# Nanobody variants against N-ethylmaleimide-sensitive factor attachment protein, beta b

The target is N-ethylmaleimide-sensitive factor attachment protein, beta b, from Euteleostomi.

Target sequence: CVCVCVCVCVCQVATNTMDNPLLKYNAKEYFFKASLCHFIVDELNAKLAIEKYEEMFPAFADSRECKLLKKLLDAHEEQNCEAFTEAVKEFDSISRLDQWLTTMLLRIKKTIQGDAGDLK

Starting nanobody, numbered sequentially: EVQLVESGGGLVQPGGSLRLSCAASGVTSSYSLMGWFRQAPGKGREFVATHLRIDSSGRTNYADSVKGRFTISRDNAGNSVYLQMNSLRAEDTAVYYCLFMRIDGPTGLFLEFYWGQGTQVTVSS

Modelled complex:
């Protein structure tokens, strides 16, 4: 429930900051966070959202954040927890992840672990 | 810490009007989003209206179902948001929740979400 409302709000912020000279560099982080909210829902939702965001804000497509999202989707689809963790660690070594991002990424990673093969 | 105080809900007849208010305390920012979501019985919480403050300017967004009937406004200090609801219909019956989201400036991104306790709006004959 929280993820849907957060997605709406964060997308509105991203959309209204991407053309602002002072705030546009923050827009890629807003799109990153909105994409993670979609990822919590499922892989397909995240893929569709990322495609839409790339169309809306082409600079997002070239961002480290978007590239990380694609690596995470690949790792999640393959149920490869090690690849997921390695991608996050590599990103964090250059750009520190805040607490909110760390929490969301851990939630997504946990959906790989356990009974991942029994997902509906 | 940030606290949201909602008011203005109640019982009203179809076609009537209500004005919801939400005051945020404990935080001020030139960059923040405030708004309203609602939850009808048996349904998920849905977007109603938002006011995004970027420095001295503002941007509003509305759900299609309320466009033309609802108007969101925000005080000059940016700490309070209002929802004027006109031409109310039975389907507008819901608990209305206020939301505050802090947006940091160019020096960093800080994403905080706060929700109010909700105020009941009932549209009934």
């Amino acid at each position: 429930c929280v993820c849907v409302c957060v997605c709406v709000c964060v997308c509105q912020v991203a959309t209204n900051t991407m053309d602002n000279p002072l705030l546009k560099y923050n827009a890629k982080e807003y799109f990153f966070k909105a994409s993670l909210c979609h990822f919590i829902v499922d892989e397909l939702n995240a893929k569709l959202a990322i495609e839409k965001y790339e169309e809306m804000f082409p600079a997002f497509a070239d961002s480290r954040e978007c590239k990380l999202l694609k690596k995470l989707l690949d790792a999640h689809e393959e149920q490869n927890c090690e690849a997921f963790t390695e991608a996050v660690k590599e990103f964090d070594s250059i750009s520190r992840l805040d607490q909110w991002l760390t929490t969301m990424l851990l939630r997504i990673k946990k959906t790989i672990q356990g009974d991942a093969g029994d997902l509906k | 810490e940030v606290q949201l105080v909602e008011s203005g809900g109640g019982l009203v007849q179809p076609g009537g009007s209500l004005r919801l208010s939400c005051a945020a305390s404990g935080v001020t920012s030139s960059y923040s989003l405030m708004g309203w979501f609602r939850q009808a019985p048996g349904k998920g919480r849905e977007f109603v209206a938002t006011h995004l403050r970027i420095d001295s300017s503002g941007r509003t967004n509305y759900a299609d179902s309320v466009k033309g009937r609802f108007t969101i406004s925000r005080d000059n200090a940016g700490n309070s948001v209002y929802l004027q609801m006109n031409s109310l219909r039975a389907e507008d019956t819901a608990v209305y929740y206020c939301l505050f989201m802090r947006i940091d400036g160019p020096t960093g991104l800080f994403l905080e979400f706060y929700w109010g306790q909700g105020t009941q709006v009932t549209v009934s004959s």

Every structure and binding outcome described here is a computational prediction, not a measurement.

## Variant 1

Three substitutions in the nanobody's CDR3, proline 106 to glycine, threonine 107 to serine and glycine 108 to alanine, make predicted binding much stronger. None of the old residues holds a steady contact. Now Ser107 hydrogen-bonds to target Glu29, while Ala108 rests against Asn26, Glu29 and Tyr30 and makes backbone hydrogen bonds to Glu29 and Lys33. Gly106 only grazes target Asn26, but removing proline may let the loop settle. All three are carried forward as the baseline.

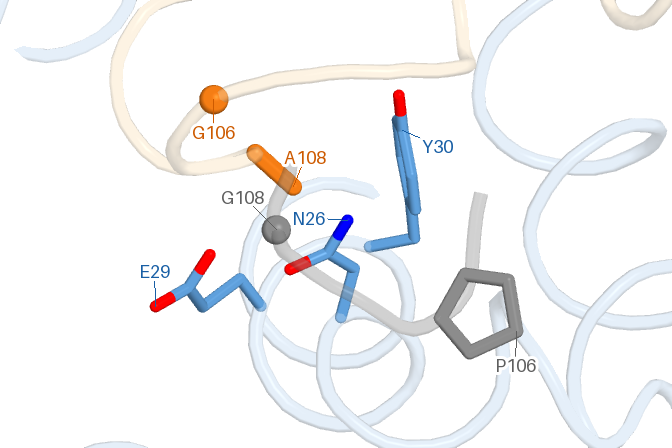
Glycine 108 to alanine and proline 106 to glycine near Asn26, Glu29 and Tyr30, with old side chains gray, new ones orange and target residues blue. Each close-up shows one of several predicted models, with close polar atoms joined by dashes; the description keeps to bonds found in a majority of the models.

## Variant 2

With leucine 33 to tyrosine in CDR1, and methionine 101 to tryptophan and glycine 106 to leucine in CDR3, the design scores far below the baseline. No reliable pose emerges. Leu33 and Met101 both lie against target Cys9 in the baseline, and two aromatic rings may crowd that helix surface.

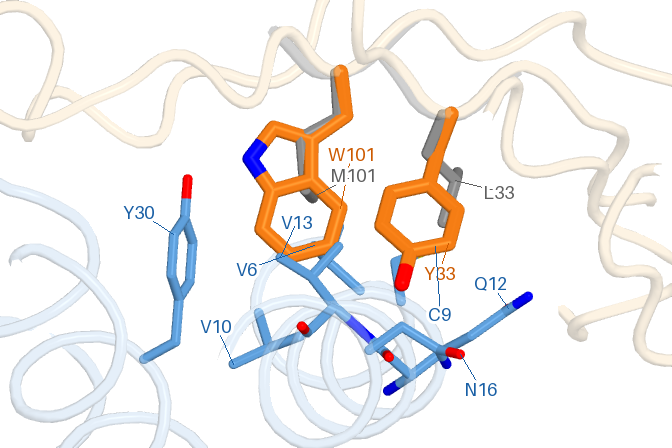
Methionine 101 to tryptophan and leucine 33 to tyrosine, overlaid on the baseline pose near target Cys9 and Val13.

## Variant 3

Changing leucine 99 to tryptophan, leucine 109 to phenylalanine and leucine 111 to phenylalanine, all in CDR3, is expected to reduce affinity sharply. The binding mode becomes uncertain. The leucines respectively cover target Cys9, Glu29 and Phe32, and Val10, Lys33 and Trp100. The replacements stay hydrophobic, so size or shape is the likelier problem.

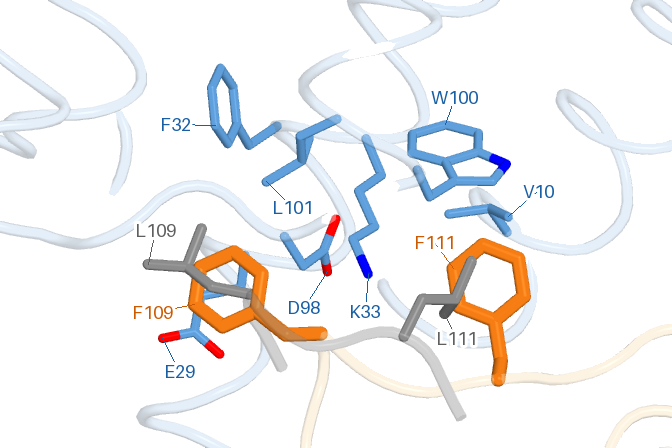
Leucines 109 and 111 to phenylalanine, with target Val10, Glu29, Phe32 and Trp100.

## Variant 4

Predicted binding is much weaker with leucine 52 to phenylalanine in CDR2, plus leucine 99 to tyrosine and phenylalanine 113 to proline in CDR3. The nanobody cannot be placed confidently. Leu52 normally meets target Val13 and Asn16, and Phe113 meets Val6 and Trp100. Proline may distort the loop's base, and a ring again replaces Leu99 beside target Cys9.

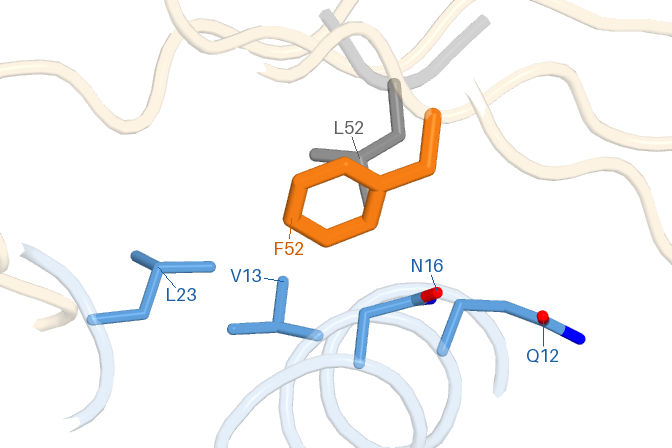
Leucine 52 to phenylalanine, with target Val13 and Asn16.

## Variant 5

Tyrosine 31 to valine (CDR1), leucine 52 to threonine (CDR2) and phenylalanine 110 to leucine (CDR3) together score below the baseline. Tyr31 covers target Leu22 and Leu23, whereas valine hardly reaches Leu23, and Leu110 only skims Asp98. Thr52 gains a hydrogen bond to target Asn16 but leaves Val13, and nanobody Arg59 loses its own bond to Asn16. The lost packing probably goes uncompensated.

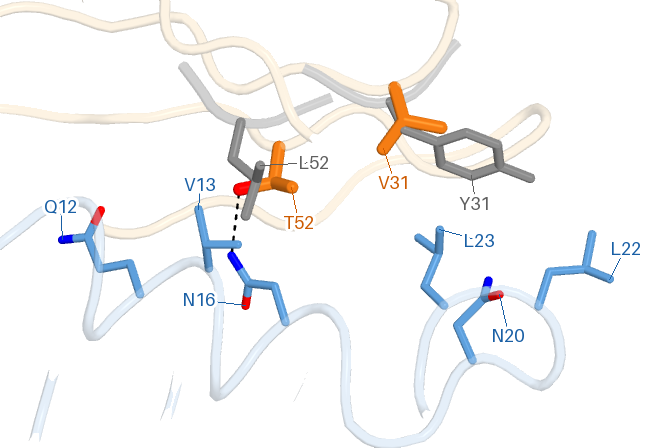
Leucine 52 to threonine and tyrosine 31 to valine, with target Asn16, Leu22 and Leu23.

## Variant 6

A large drop in affinity is expected from tyrosine 31 to methionine, leucine 52 to phenylalanine and alanine 108 to glycine. Met31 keeps only target Leu23, and Phe52 adds Thr17, but Gly108 gives up alanine's packing and backbone bonds. The pose shifts, and nanobody Leu111 loses target Asp98 and Trp100, suggesting a loosened CDR3.

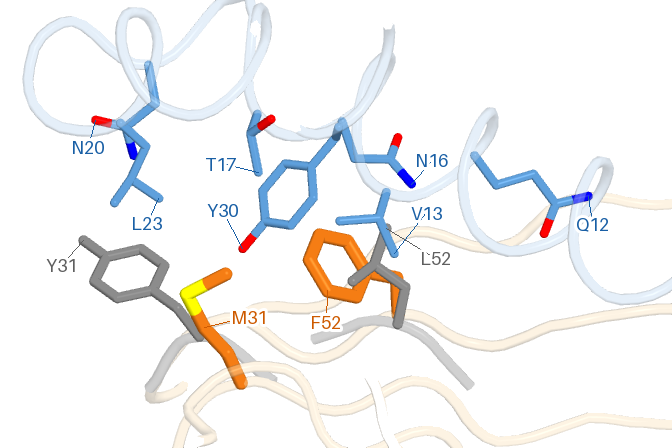
Leucine 52 to phenylalanine and tyrosine 31 to methionine, with target Asn16, Thr17 and Leu23.

## Variant 7

This variant combines aspartate 55 to tyrosine in CDR2 with isoleucine 103 to proline and serine 107 to threonine in CDR3, and scores far below the baseline. Its pose is unresolved. Asp55 has no steady partner, but Ile103 sits against target Val13 and Leu23, and Ser107 bonds to Glu29. Proline could disturb the loop supporting these contacts.

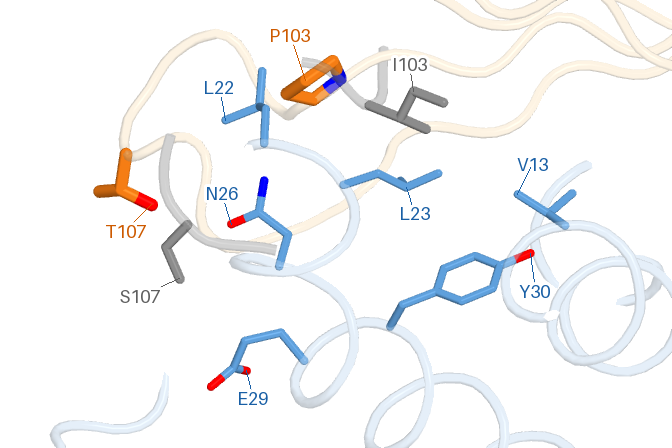
Isoleucine 103 to proline and serine 107 to threonine, with target Val13, Leu23 and Glu29.

## Variant 8

Substituting leucine 109 to proline, leucine 111 to valine and phenylalanine 113 to isoleucine greatly weakens predicted binding. Pro109, which has no amide hydrogen, loses the backbone bonds to target Glu29 and Lys33. Val111 retains only target Trp100, and Ile113 only Val6. These smaller side chains seem to underfill the surface.

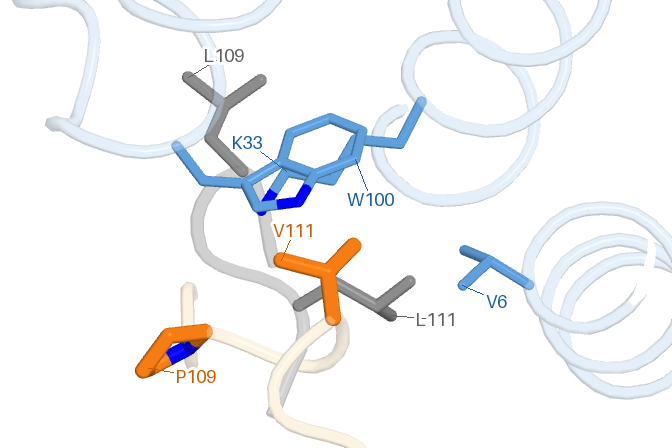
Leucine 109 to proline and leucine 111 to valine near target Lys33 and Trp100, with the baseline overlaid on the new pose.

## Variant 9

Leucine 109 to phenylalanine, phenylalanine 110 to isoleucine and leucine 111 to phenylalanine leave the design far below the baseline. Both new rings touch target Tyr30 and Lys33, but the backbone bonds from these positions to Glu29, Lys33 and Asp98 disappear. Ile110 also lets go of target Asp98. Extra bulk apparently does not replace those interactions.

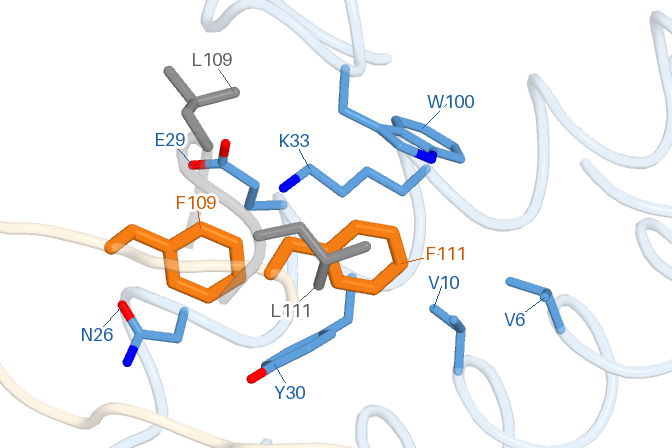
Leucines 111 and 109 to phenylalanine, with target Tyr30, Lys33 and Trp100.

## Variant 10

For threonine 50 to isoleucine in CDR2, with leucine 99 to tyrosine and leucine 109 to threonine, predicted binding is much weaker. No dependable pose is found. Isoleucine cannot reproduce Thr50's side-chain hydrogen bonding with target Gln12, threonine offers Phe32 less nonpolar surface, and Tyr99 may crowd Cys9. Any of these could contribute.

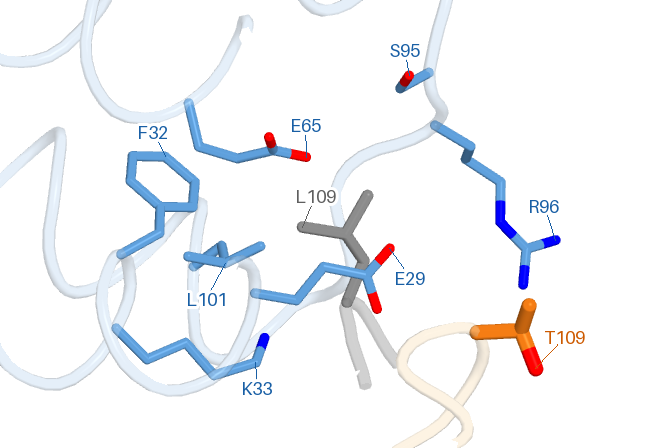
Leucine 109 to threonine, overlaid on the baseline pose near target Glu29 and Phe32.

## Variant 11

In CDR3, arginine 102 to asparagine, serine 107 to glycine and alanine 108 to glycine are expected to reduce affinity. Arg102 only brushes target Tyr30, but Ser107 and Ala108 both hydrogen-bond to Glu29. None of the replacements keeps a steady contact, perhaps because consecutive glycines leave the loop too flexible.

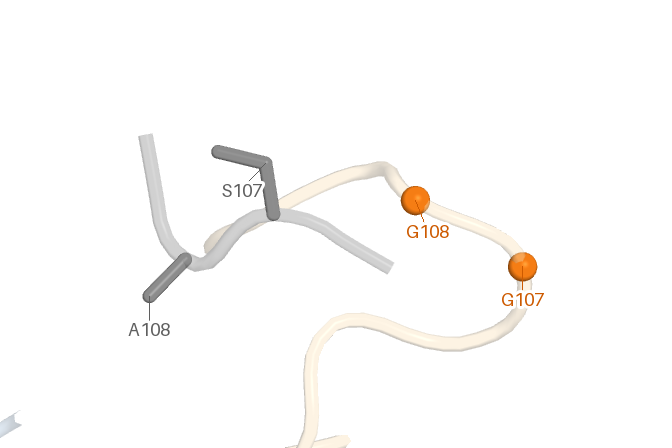
Alanine 108 and serine 107 to glycine, with no target residue close enough to draw.

## Variant 12

Arginine 59 to lysine in CDR2, with aspartate 104 to glutamate and leucine 109 to tyrosine in CDR3, scores above the baseline. Tyr109 keeps leucine's contacts with target Glu29 and Phe32 and extends to Glu65, Phe91, Ser95, Leu97 and Leu101. It hydrogen-bonds to Glu65, and its backbone now pairs with that of Asp98 instead of bonding to Glu29 and Lys33. A ring with a polar tip suits this mixed pocket.

Lys59 loses arginine's bond to target Asn16, and Glu104 has no steady partner. Tyr109 is thus the likeliest source of the gain, though it is not tested alone. All three join the new baseline.

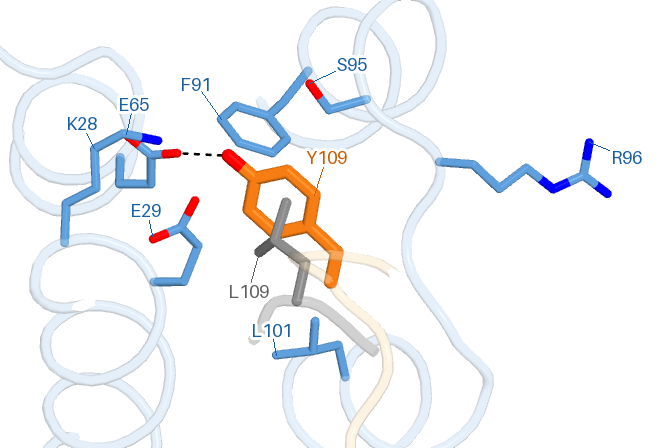
Leucine 109 to tyrosine, with target Glu29, Glu65, Phe91 and Leu101.

## Variant 13

Leucine 33 to lysine, phenylalanine 110 to lysine and leucine 111 to valine make predicted binding far weaker. The pose is undetermined. Lys33 of the nanobody would put a charge against target Cys9, and valine shortens the side chain spanning Val10 and Trp100. Lys110 could in principle pair with target Asp98, but no benefit is apparent.

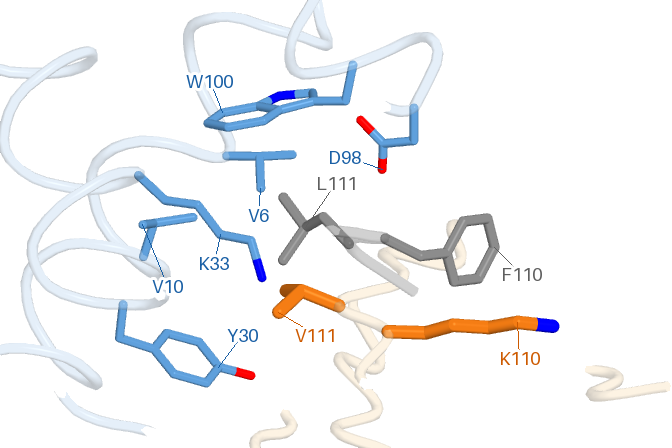
Leucine 111 to valine and phenylalanine 110 to lysine, overlaid on the baseline pose near target Asp98 and Trp100.

## Variant 14

Affinity is expected to fall steeply with isoleucine 103 to leucine, alanine 108 to glycine and tyrosine 109 to arginine. Leu103 keeps target Val13 but loses Leu23 and Tyr30, while Gly108 releases Glu29 and Lys33. Despite the nearby glutamates, Arg109 makes only a backbone bond to target Lys33, vacating the tyrosine's pocket.

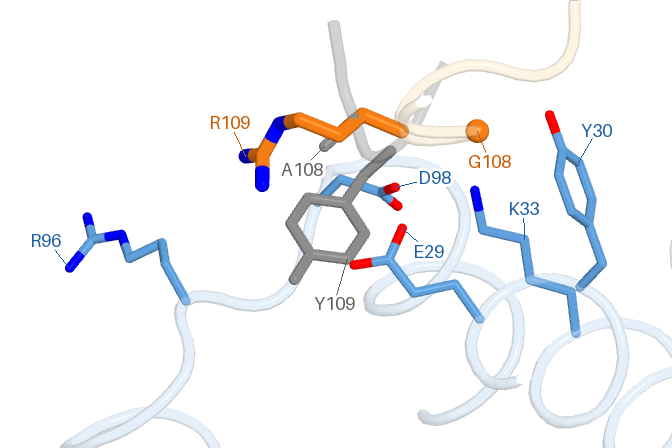
Tyrosine 109 to arginine and alanine 108 to glycine near target Glu29, Lys33 and Asp98, with the baseline overlaid on the new pose.

## Variant 15

The combination of leucine 33 to asparagine, phenylalanine 110 to arginine and leucine 111 to valine scores far below the baseline. It yields no trustworthy pose. As in variant 13, polar groups replace nonpolar contacts with target Cys9 and Asp98. Val111 is common to both, so the polar residues cannot be singled out.

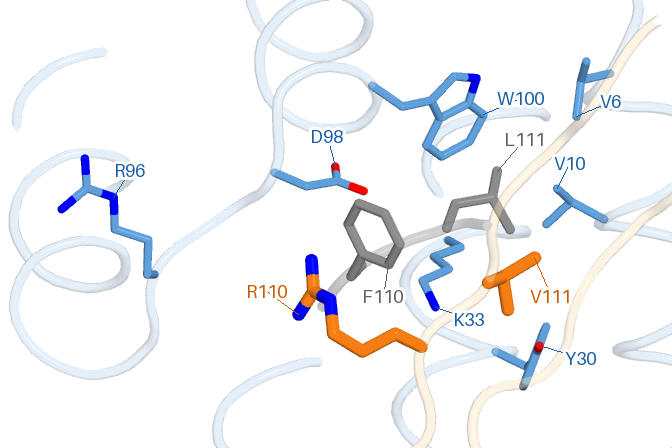
Leucine 111 to valine and phenylalanine 110 to arginine, overlaid on the baseline pose near target Val10, Asp98 and Trp100.

## Variant 16

With tyrosine 31 to phenylalanine, leucine 52 to lysine and tyrosine 109 to phenylalanine, predicted binding is much weaker. The complex is not modelled with confidence. In this baseline, Tyr31 hydrogen-bonds to target Asn20 and Tyr109 to Glu65, so both deleted hydroxyls may matter. The charge introduced beside target Asn16 by Lys52 is another possible cause.

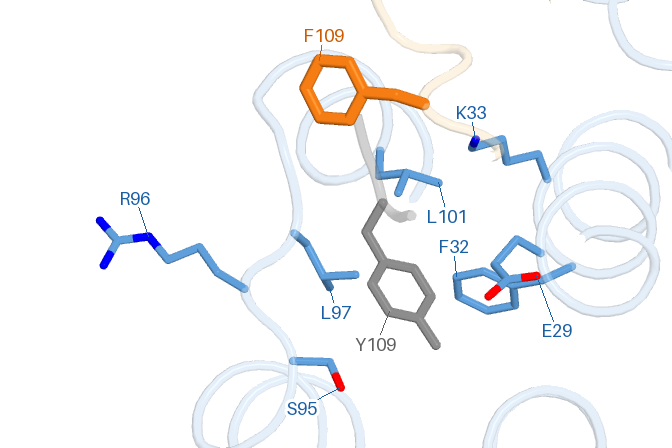
Tyrosine 109 to phenylalanine, overlaid on the baseline pose near target Phe32, Leu97 and Leu101.

## Variant 17

Isoleucine 54 to valine in CDR2, leucine 99 to methionine and tyrosine 109 to leucine are expected to reduce affinity greatly. Val54 keeps target Asn20 and Leu23 and adds Leu22, and Met99 still touches Cys9. Leu109, however, leaves the pocket for target Glu29, Tyr30 and Lys33, and the pose shifts. A new salt bridge between nanobody Lys59 and target Asp19 seems not to compensate.

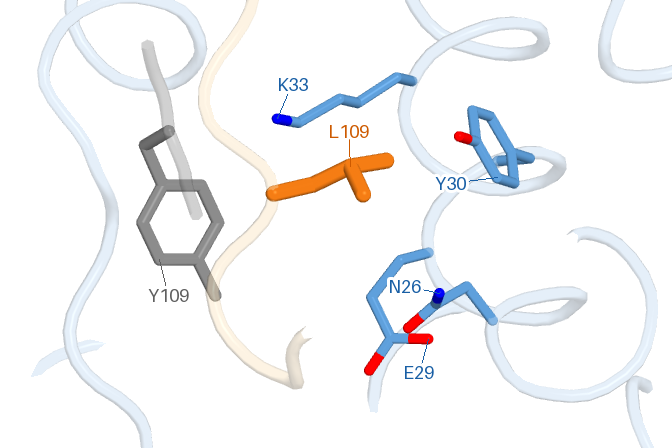
Tyrosine 109 to leucine near target Glu29, Tyr30 and Lys33, with the baseline overlaid on the new pose.

## Final design and target preferences

Variant 12 is the best design, scoring far above the start with a confidently predicted interface. It carries Lys59, Glu104, Gly106, Ser107, Ala108 and Tyr109.

Final sequence: EVQLVESGGGLVQPGGSLRLSCAASGVTSSYSLMGWFRQAPGKGREFVATHLRIDSSGKTNYADSVKGRFTISRDNAGNSVYLQMNSLRAEDTAVYYCLFMRIEGGSAYFLEFYWGQGTQVTVSS

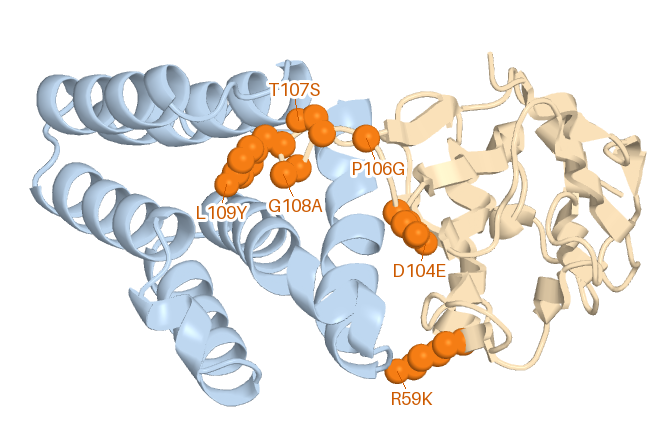
The final complex, with the target pale blue, the nanobody pale orange and substituted side chains as orange spheres.

The predictions favor nonpolar cover for the target helix from Val2 to Val13. The nanobody supplies it through Leu33, Leu99, Met101 and Phe113, with framework Phe37, Phe47 and Trp115. Hydroxyl-bearing Thr50 and Tyr31 suit target Gln12 and Asn20, while Leu52 meets Asn16 and Ile54 meets Leu23.

At the CDR3 tip, they favor a small residue other than glycine at 108, and tyrosine at 109 to fill the pocket by target Phe32 and Phe91 and bond to Glu65. Ile103, Phe110 and Leu111 complete the fit against target Tyr30, Asp98 and Trp100, aided by backbone hydrogen bonds.

Disfavored changes include aromatic or polar residues around target Cys9, proline at nanobody positions 103, 109 or 113, and a shorter or bulkier side chain at 111. Because every variant combines substitutions, these single-position preferences remain inferences.